The starting design was a 64-residue minibinder with three helices, modelled against an HTH hxlR-type domain-containing protein. No binding was measured; all structures and outcomes described here were computational predictions.

Target sequence: MDCSNENNINYPFLNKYSCPVEAMVEVIGGKWKGVILYHLLDGTKRFNELKRLKPNITQRMLTLQLRELEADGIIHREVYREVPPKVEYSLTELGESLRPMILLMMEWATHNMEKVLESRNMKNNS

Starting design: MSPLIEEFRRLLRRARDEARRRGSERQRELLYAFLQFFAHLVNASGRDRMTPEEVEEMAAEIAQ

In silico complex, binder last:
């Protein structure tokens, strides 16, 4: 697969990255951001709802992931003044624009990860 | 234009409008990356196609 700019369009970020895939990985990559975004496709979530989805993420790490997504403008954090305070997370319009791509990635994984894991296990046993 | 590409284009326009309202150059720059990545995914899938001309049209819409 060729990640080069075949359309010959000069994008402002290409001086920092060799291709758009590299930029996407920086913005939504890692263990946690994709999973967080996938669940936000279902609507607004509270912090503890997100925490329960991935028991092995620490509260500190989840907070960091959410702050990074907020700083990139992908999610919105809303604080409601009640007792105790309610904090909710939702997708921005920028975040919503990722929906088709997130669903394509999910579809690929659903159909292919068993094969990937089988291949990985054969290498590890040789 | 397929339903998937039409949905993406609609979402892109909404995100562009929000980035413009916020004055956010970073959000607009991310939209270019999202467009290029989406086009690669669609064309690699074999289910739909985006021509270079269609990508250029959507890139121009991001700039508006």
């Amino acid at each position: 697969m060729d990640c080069s700019n075949e359309n010959n369009i000069n994008y402002p970020f290409l001086n920092k990255y060799s291709c758009p895939v590299e930029a996407m990985v920086e913005v939504i990559g890692g263990k946690w951001k994709g999973v967080i975004l996938y669940h936000l496709l279902d609507g607004t979530k509270r912090f503890n709802e997100l925490k329960r989805l991935k028991p092995n993420i620490t509260q500190r790490m989840l907070t960091l992931q959410l702050r990074e997504l907020e700083a990139d403008g992908i999610i919105h954090r809303e604080v409601y003044r009640e007792v105790p305070p309610k904090v909710e997370y939702s997708l921005t319009e920028l975040g919503e624009s990722l929906r088709p791509m997130i669903l394509l990635m999910m579809e690929w994984a659903t159909h292919n990860m068993e094969k990937v894991l089988e291949s990985r296990n054969m290498k590890n046993n040789s | 234009m397929s339903p998937l590409i039409e949905e993406f284009r609609r979402l892109l326009r909404r995100a562009r409008d929000e980035a413009r309202r916020r004055g956010s150059e970073r959000q607009r720059e991310l939209l270019y990356a999202f467009l290029q990545f989406f086009a690669h995914l669609v064309n690699a899938s074999g289910r739909d196609r985006m021509t270079p001309e269609e990508v250029e049209e959507m890139a121009a819409e991001i700039a508006q």

Binder helix 1 lay along the target helix running from E93 to L104. Binder helix 2 set L30, L31, F34, F37, F38 and L41 against a hydrophobic surface that included target V21, M24, L94, L98 and M101. Helix 3 touched target N7 and I9. At the margins, binder R14, R26 and R47 formed salt bridges with target E93, D72 and E107, respectively. Each trial made substitutions in the best binder so far, termed the working design.

## Trial 1: E18R+Y32R

Set against the working design, the E18R+Y32R variant was predicted to be far inferior in binding. In helix 1, E18 had hydrogen-bonded to the backbone of target E93, despite their like charges. In helix 2, Y32 had packed against target Y11, P12 and F13. Arginine might have relieved the repulsion but could not reproduce the aromatic packing. The variant had no reliable placement, and the two effects could not be separated.

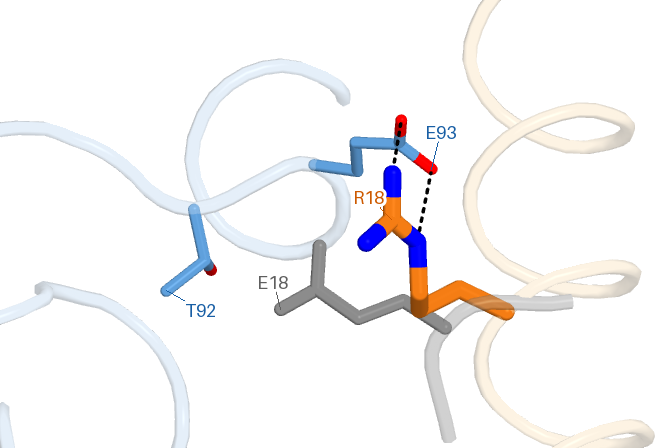
Binder E18R near target T92 and E93, with the old side chain in gray, the new one in orange and target residues in blue. The close-ups each come from a single predicted structure, whose polar contacts are dashed; the text goes by what most predictions agree on, which may be fewer bonds.

## Trial 2: Q27I+F34R

Under Q27I+F34R, predicted affinity fell sharply. Both positions lay in helix 2, where Q27 had touched target L94 and F34 had sat among target M24, L94, L98 and M101. No dependable complex emerged. Burying a charge among these hydrophobic residues was the likelier cause, although Q27I was not tested alone.

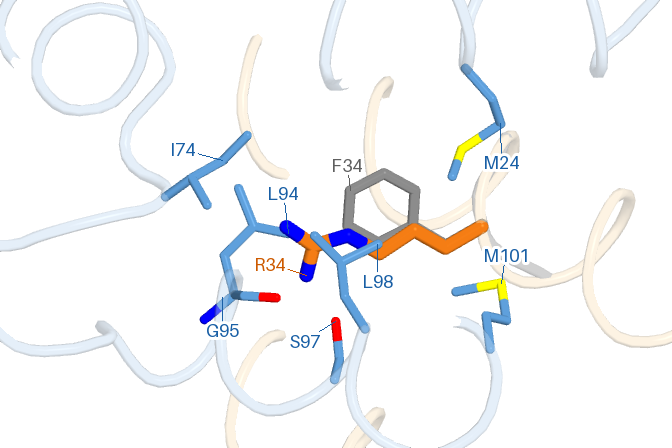
Binder F34R, overlaid on the earlier pose, with target M24, L94, L98 and M101.

## Trial 3: L4R+E18R

Following L4R+E18R, the target was expected to be bound less well, and the binder's position became uncertain. L4, early in helix 1, had rested on target P100 and L104, a nonpolar patch offering little to arginine. E18R again removed the glutamate that bonded to the target backbone. Either could have been responsible.

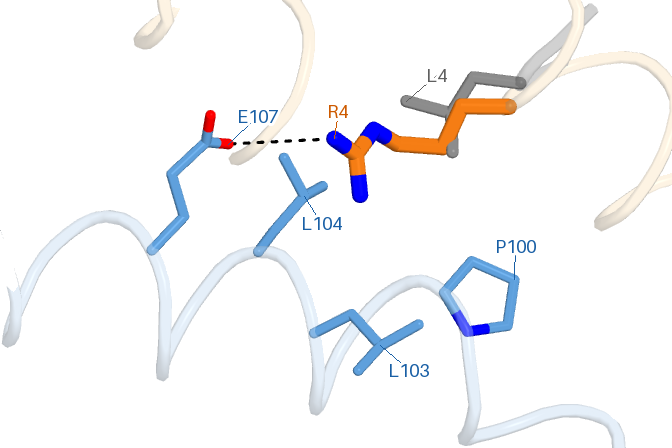
Binder L4R beside target P100, L103, L104 and E107.

## Trial 4: R14E

The R14E variant was expected to bind more weakly than the working design. R14, in helix 1, had packed against target E93 and formed a salt bridge with it. The variant could not be placed with confidence, probably because the substitution turned attraction into repulsion at an acidic site already close to binder E18.

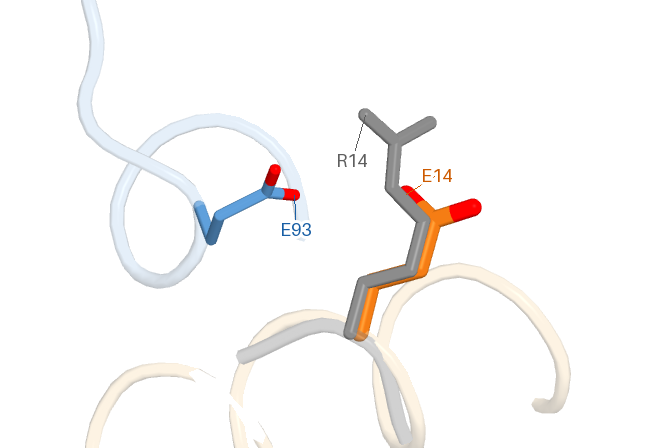
Binder R14E next to target E93.

## Trial 5: L11A+H40N

L11A+H40N in the binder greatly weakened predicted binding and left no well-defined pose. L11, in helix 1, had covered target E96, S97 and P100, whereas H40, in helix 2, only grazed target C3. Shortening leucine to alanine plausibly left a gap, but a contribution from H40N could not be excluded.

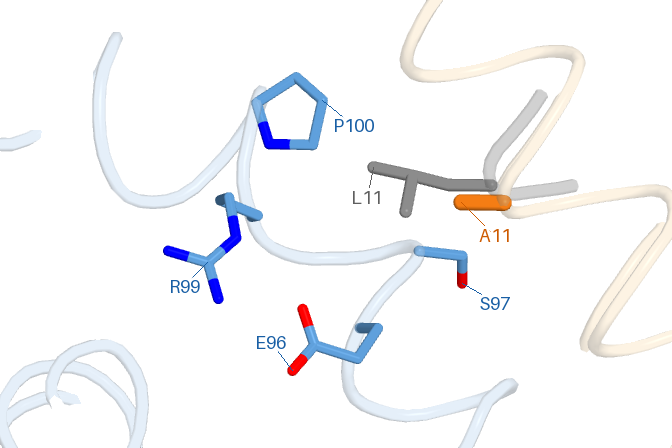
Binder L11A facing target E96, S97, R99 and P100.

## Trial 6: F34Y+H40N

Compared with the working design, F34Y+H40N produced much looser modelled binding, with no trustworthy pose. Tyrosine retained the ring of F34 but added a hydroxyl, which may have been crowded or unpaired among target M24, L94, L98 and M101. H40N was shared with the previous trial, so it remained an alternative explanation.

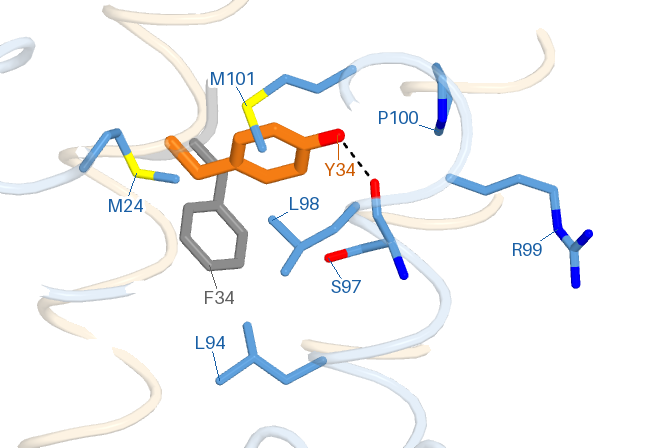
Binder F34Y among target M24, L94, L98 and M101.

## Trial 7: L31W+F37E

Set against the working design, L31W+F37E was computed to be a far inferior binder. In helix 2, L31 had touched target L94, and F37 had covered target V21, M24 and M101. The new contacts could not be resolved. Tryptophan may have been too bulky, and glutamate brought a charge to a hydrophobic surface.

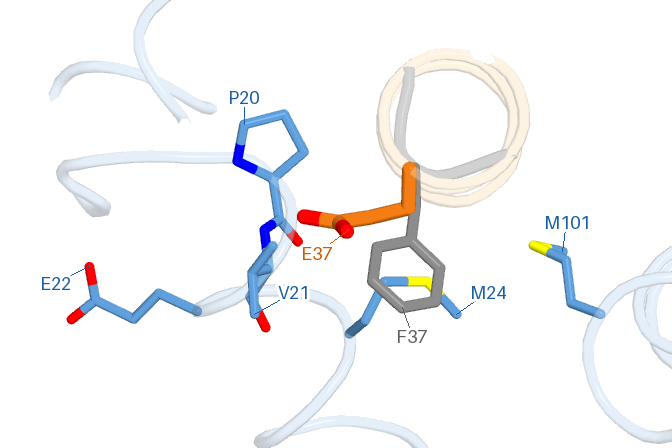
Binder F37E, overlaid on the earlier pose, near target P20, V21, M24 and M101.

## Trial 8: R26E

Under R26E, predicted affinity held roughly steady. This helix 2 position lost its salt bridge with target D72, and the glutamate only brushed target K16. Unlike the R14 pairing, this bridge appeared dispensable, perhaps because the side chain could turn away from the acid. The starting sequence remained the working design.

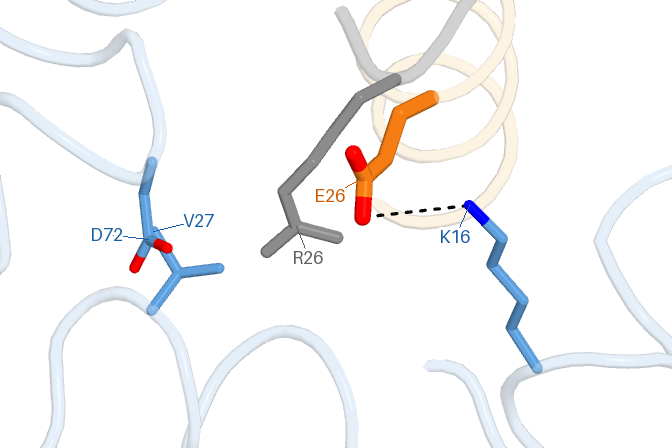
Binder R26E with target K16, V27 and D72.

## Trial 9: A33V+Q36L

Following A33V+Q36L, the target was predicted to be bound far better. Both substitutions made helix 2 more hydrophobic. A33 had touched target F13, whereas V33 packed against target A23 and M24. L36 kept the contact Q36 had made with target P20 but not that with target Y11.

Elsewhere, binder Q27 gained a hydrogen bond to the backbone of target G73, E29 met target F13 and L30 reached target D72, while F38 left target P100. These shifts suggested that the helix had settled into a closer fit, although neither substitution could be credited alone. Both were carried forward.

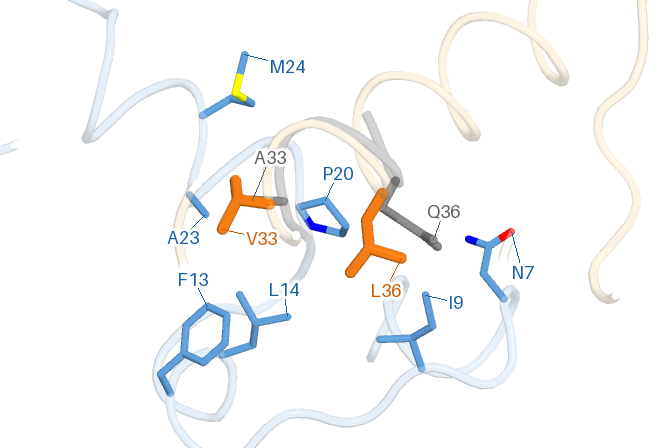
Binder A33V and Q36L against target F13, P20, A23 and M24.

## Trial 10: F37E+V55I

The F37E+V55I variant was expected to bind more weakly than the new working design. E37 still touched target P20, V21 and M24 and hydrogen-bonded to the V21 backbone, but it lost the phenylalanine's contact with target M101. In helix 3, position 55 moved from target N7 to I9. Binder Q27 also lost its bond to target G73. The new polar contact probably did not repay the loss of aromatic packing, though V55I may have contributed.

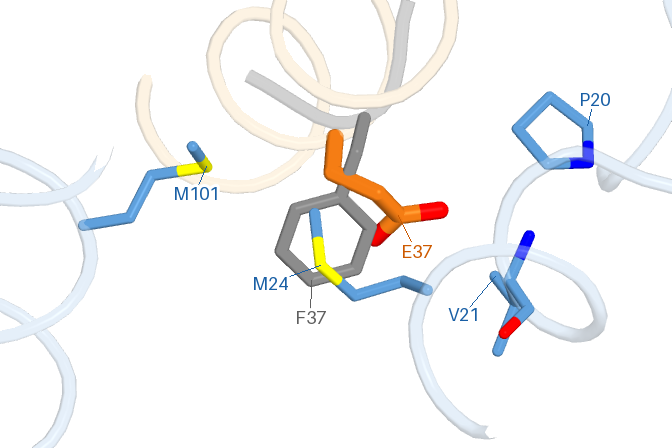
Binder F37E with target P20, V21, M24 and M101.

## Trial 11: L35V

L35V in the binder strengthened predicted binding and entered the working design. Neither leucine nor valine at this helix 2 position made a persistent target contact. Binder A15 gained packing against target L94, and F37 lost contact with target P20. The effect was presumably indirect, and the contacts did not explain it.

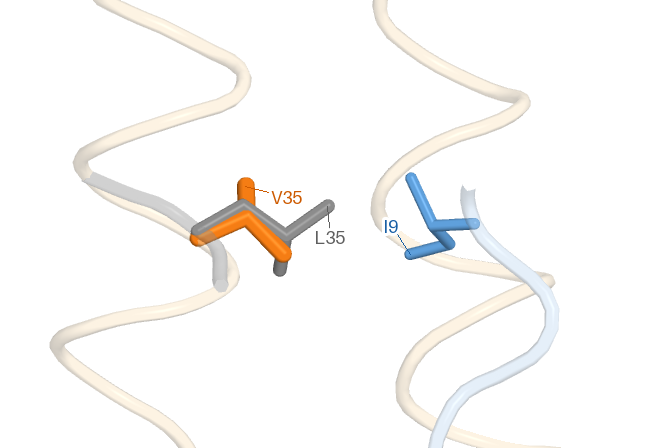
Binder L35V shown with target I9.

## Trial 12: R22I+F34L

R22I+F34L produced much looser predicted binding than the working design, and no credible pose was obtained. R22, in helix 1, had lain only at the fringe of target H76 and T92. Leucine kept position 34 hydrophobic but lacked the broad ring that had spanned target M24, L94, L98 and M101. Shape therefore seemed to matter as well as hydrophobicity, though R22I was not ruled out.

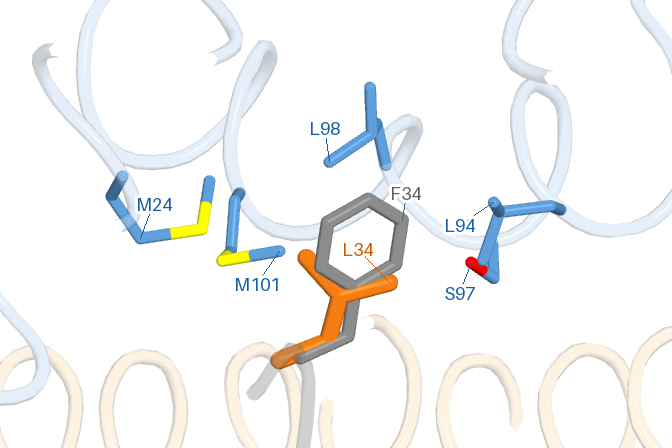
Binder F34L among target M24, L94, S97, L98 and M101.

## Trial 13: F8Q+H40Q

Set against the working design, the F8Q+H40Q variant was predicted to be superior in binding. In helix 1, Q8 preserved the packing of F8 against target P100 and added a hydrogen bond to the backbone of target S97. H40 had come to rest on target P20, whereas Q40 only skimmed target C3 and V21.

Binder L41, R47 and E56 gained contacts with target M105, L104 and I9, respectively, while L11 lost target E96. The new hydrogen bond was a plausible source of the gain, but it was not isolated. Both substitutions were retained.

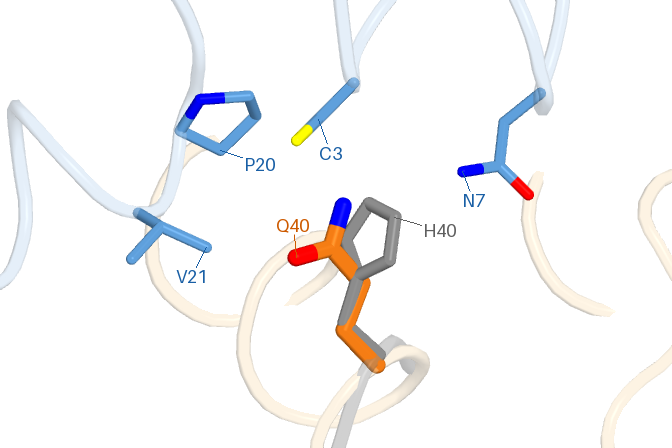
Binder H40Q near target C3, N7, P20 and V21.

## Trial 14: P52A

Under P52A, computed affinity was essentially unchanged. P52, in helix 3, had made only glancing contact with target N7, and alanine lay just as lightly against target E6 and N7. Binder E56 lost contact with target I9. This edge appeared to contribute little, and the substitution was not adopted.

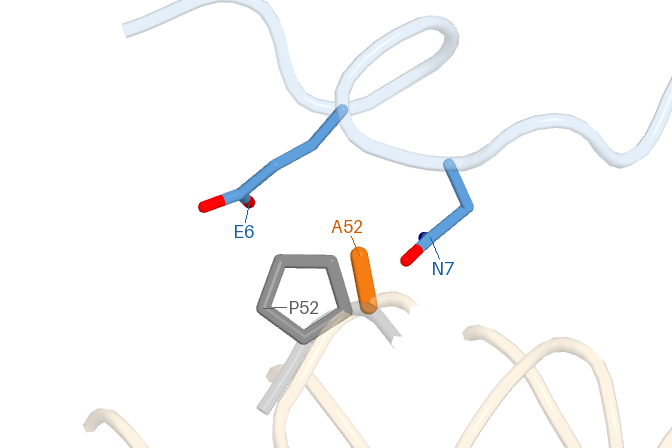
Binder P52A beside target E6 and N7.

## Trial 15: L30F

Following L30F, the target was predicted to be bound less well. The phenylalanine in helix 2 touched the same target residues as leucine had: V27, D72 and L94. However, binder E18 lost a hydrogen bond it had acquired to the backbone of target L94, and L36 shifted from target I9 to Y11. The larger ring may have displaced the binder slightly without reaching new partners.

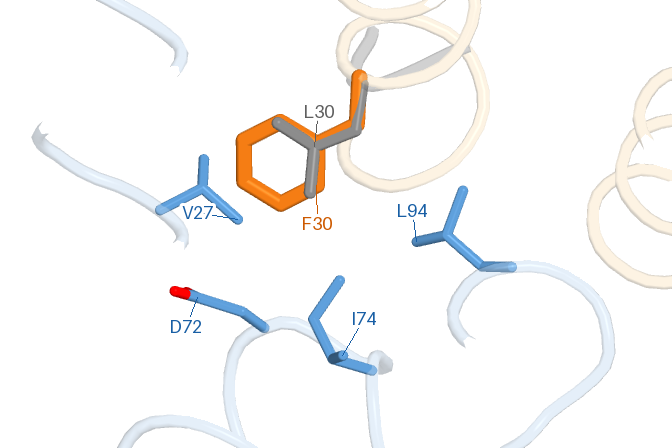
Binder L30F with target V27, D72, I74 and L94.

## Trial 16: Q27N+Y32V

The Q27N+Y32V variant was expected to bind more weakly than the working design. The shorter N27 still touched target L94 but lost both packing and hydrogen bonding to target G73. V32 kept the tyrosine's partners, target Y11 and F13, with a smaller side chain.

Binder E18 lost its bonds to the backbone of target E93 and L94, and A15 left target L94. New contacts from binder R26 to the target D72 backbone and from A63 to target Y11 apparently did not compensate. The loss could not be assigned to either substitution.

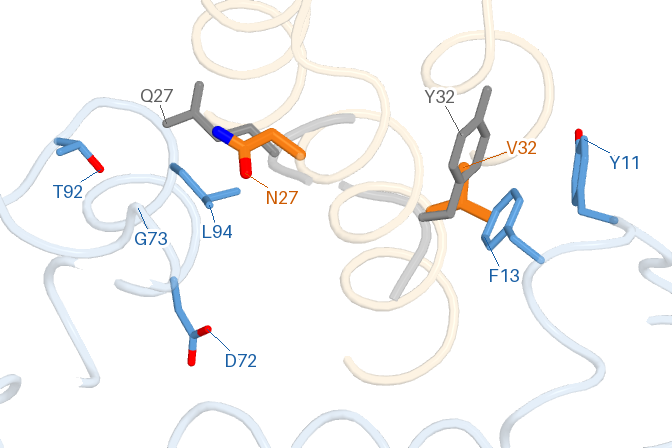
Binder Q27N and Y32V near target Y11, F13, G73 and L94.

## Trial 17: Y32L+F34I

Y32L+F34I in the binder markedly weakened predicted binding. L32 kept target F13 but lost Y11, and I34 kept target L98 and M101 but lost M24 and L94. Binder E18 and Q27 lost their bonds to the backbone of target L94 and G73, respectively, and L30 left target V27. The smaller aliphatic side chains apparently could not span the surfaces the rings had covered.

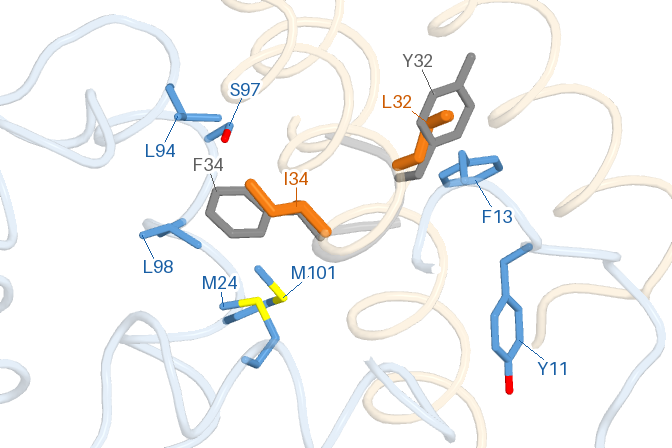
Binder Y32L and F34I with target Y11, F13, M24, L94, L98 and M101.

## Final design

The best design overall came from trial 13 and carried F8Q+A33V+L35V+Q36L+H40Q. Its interface was modelled with confidence, and it was predicted to bind far better than the starting design.

Final sequence: MSPLIEEQRRLLRRARDEARRRGSERQRELLYVFVLFFAQLVNASGRDRMTPEEVEEMAAEIAQ

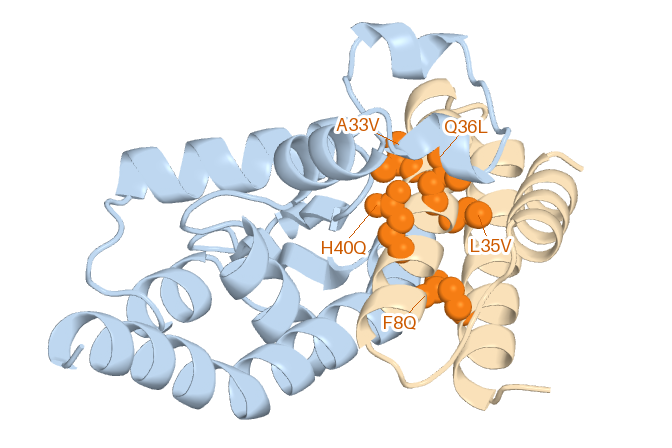
The final complex, with the target in pale blue, the binder in pale orange and side chains that differ from the start as orange spheres.

The predictions favored a hydrophobic helix 2 centred on phenylalanines at binder positions 34 and 37, covering target M24, M101 and their neighbors. Leucine suited position 30 better than phenylalanine, and V33 with L36 gave the largest gain. Binder L11 and L41 extended the packing toward target P100 and L104, Y32 covered target Y11 and F13, and valine was preferred at the noncontacting position 35.

Around this core, the predictions favored polar side chains able to reach the target backbone: Q8 (introduced with Q40) to target S97, E18 to target E93 and L94, and Q27 to target G73. Arginine was preferred to glutamate at position 14, opposite target E93, whereas positions 26 and 52 tolerated the substitutions tried.

The predictions disfavored an acid at position 14 or 37, added bulk at 30, arginine at 18 and every replacement tried at 32 or 34. Apart from R14E and L30F, these were tested only in pairs, so their individual costs remained inferences.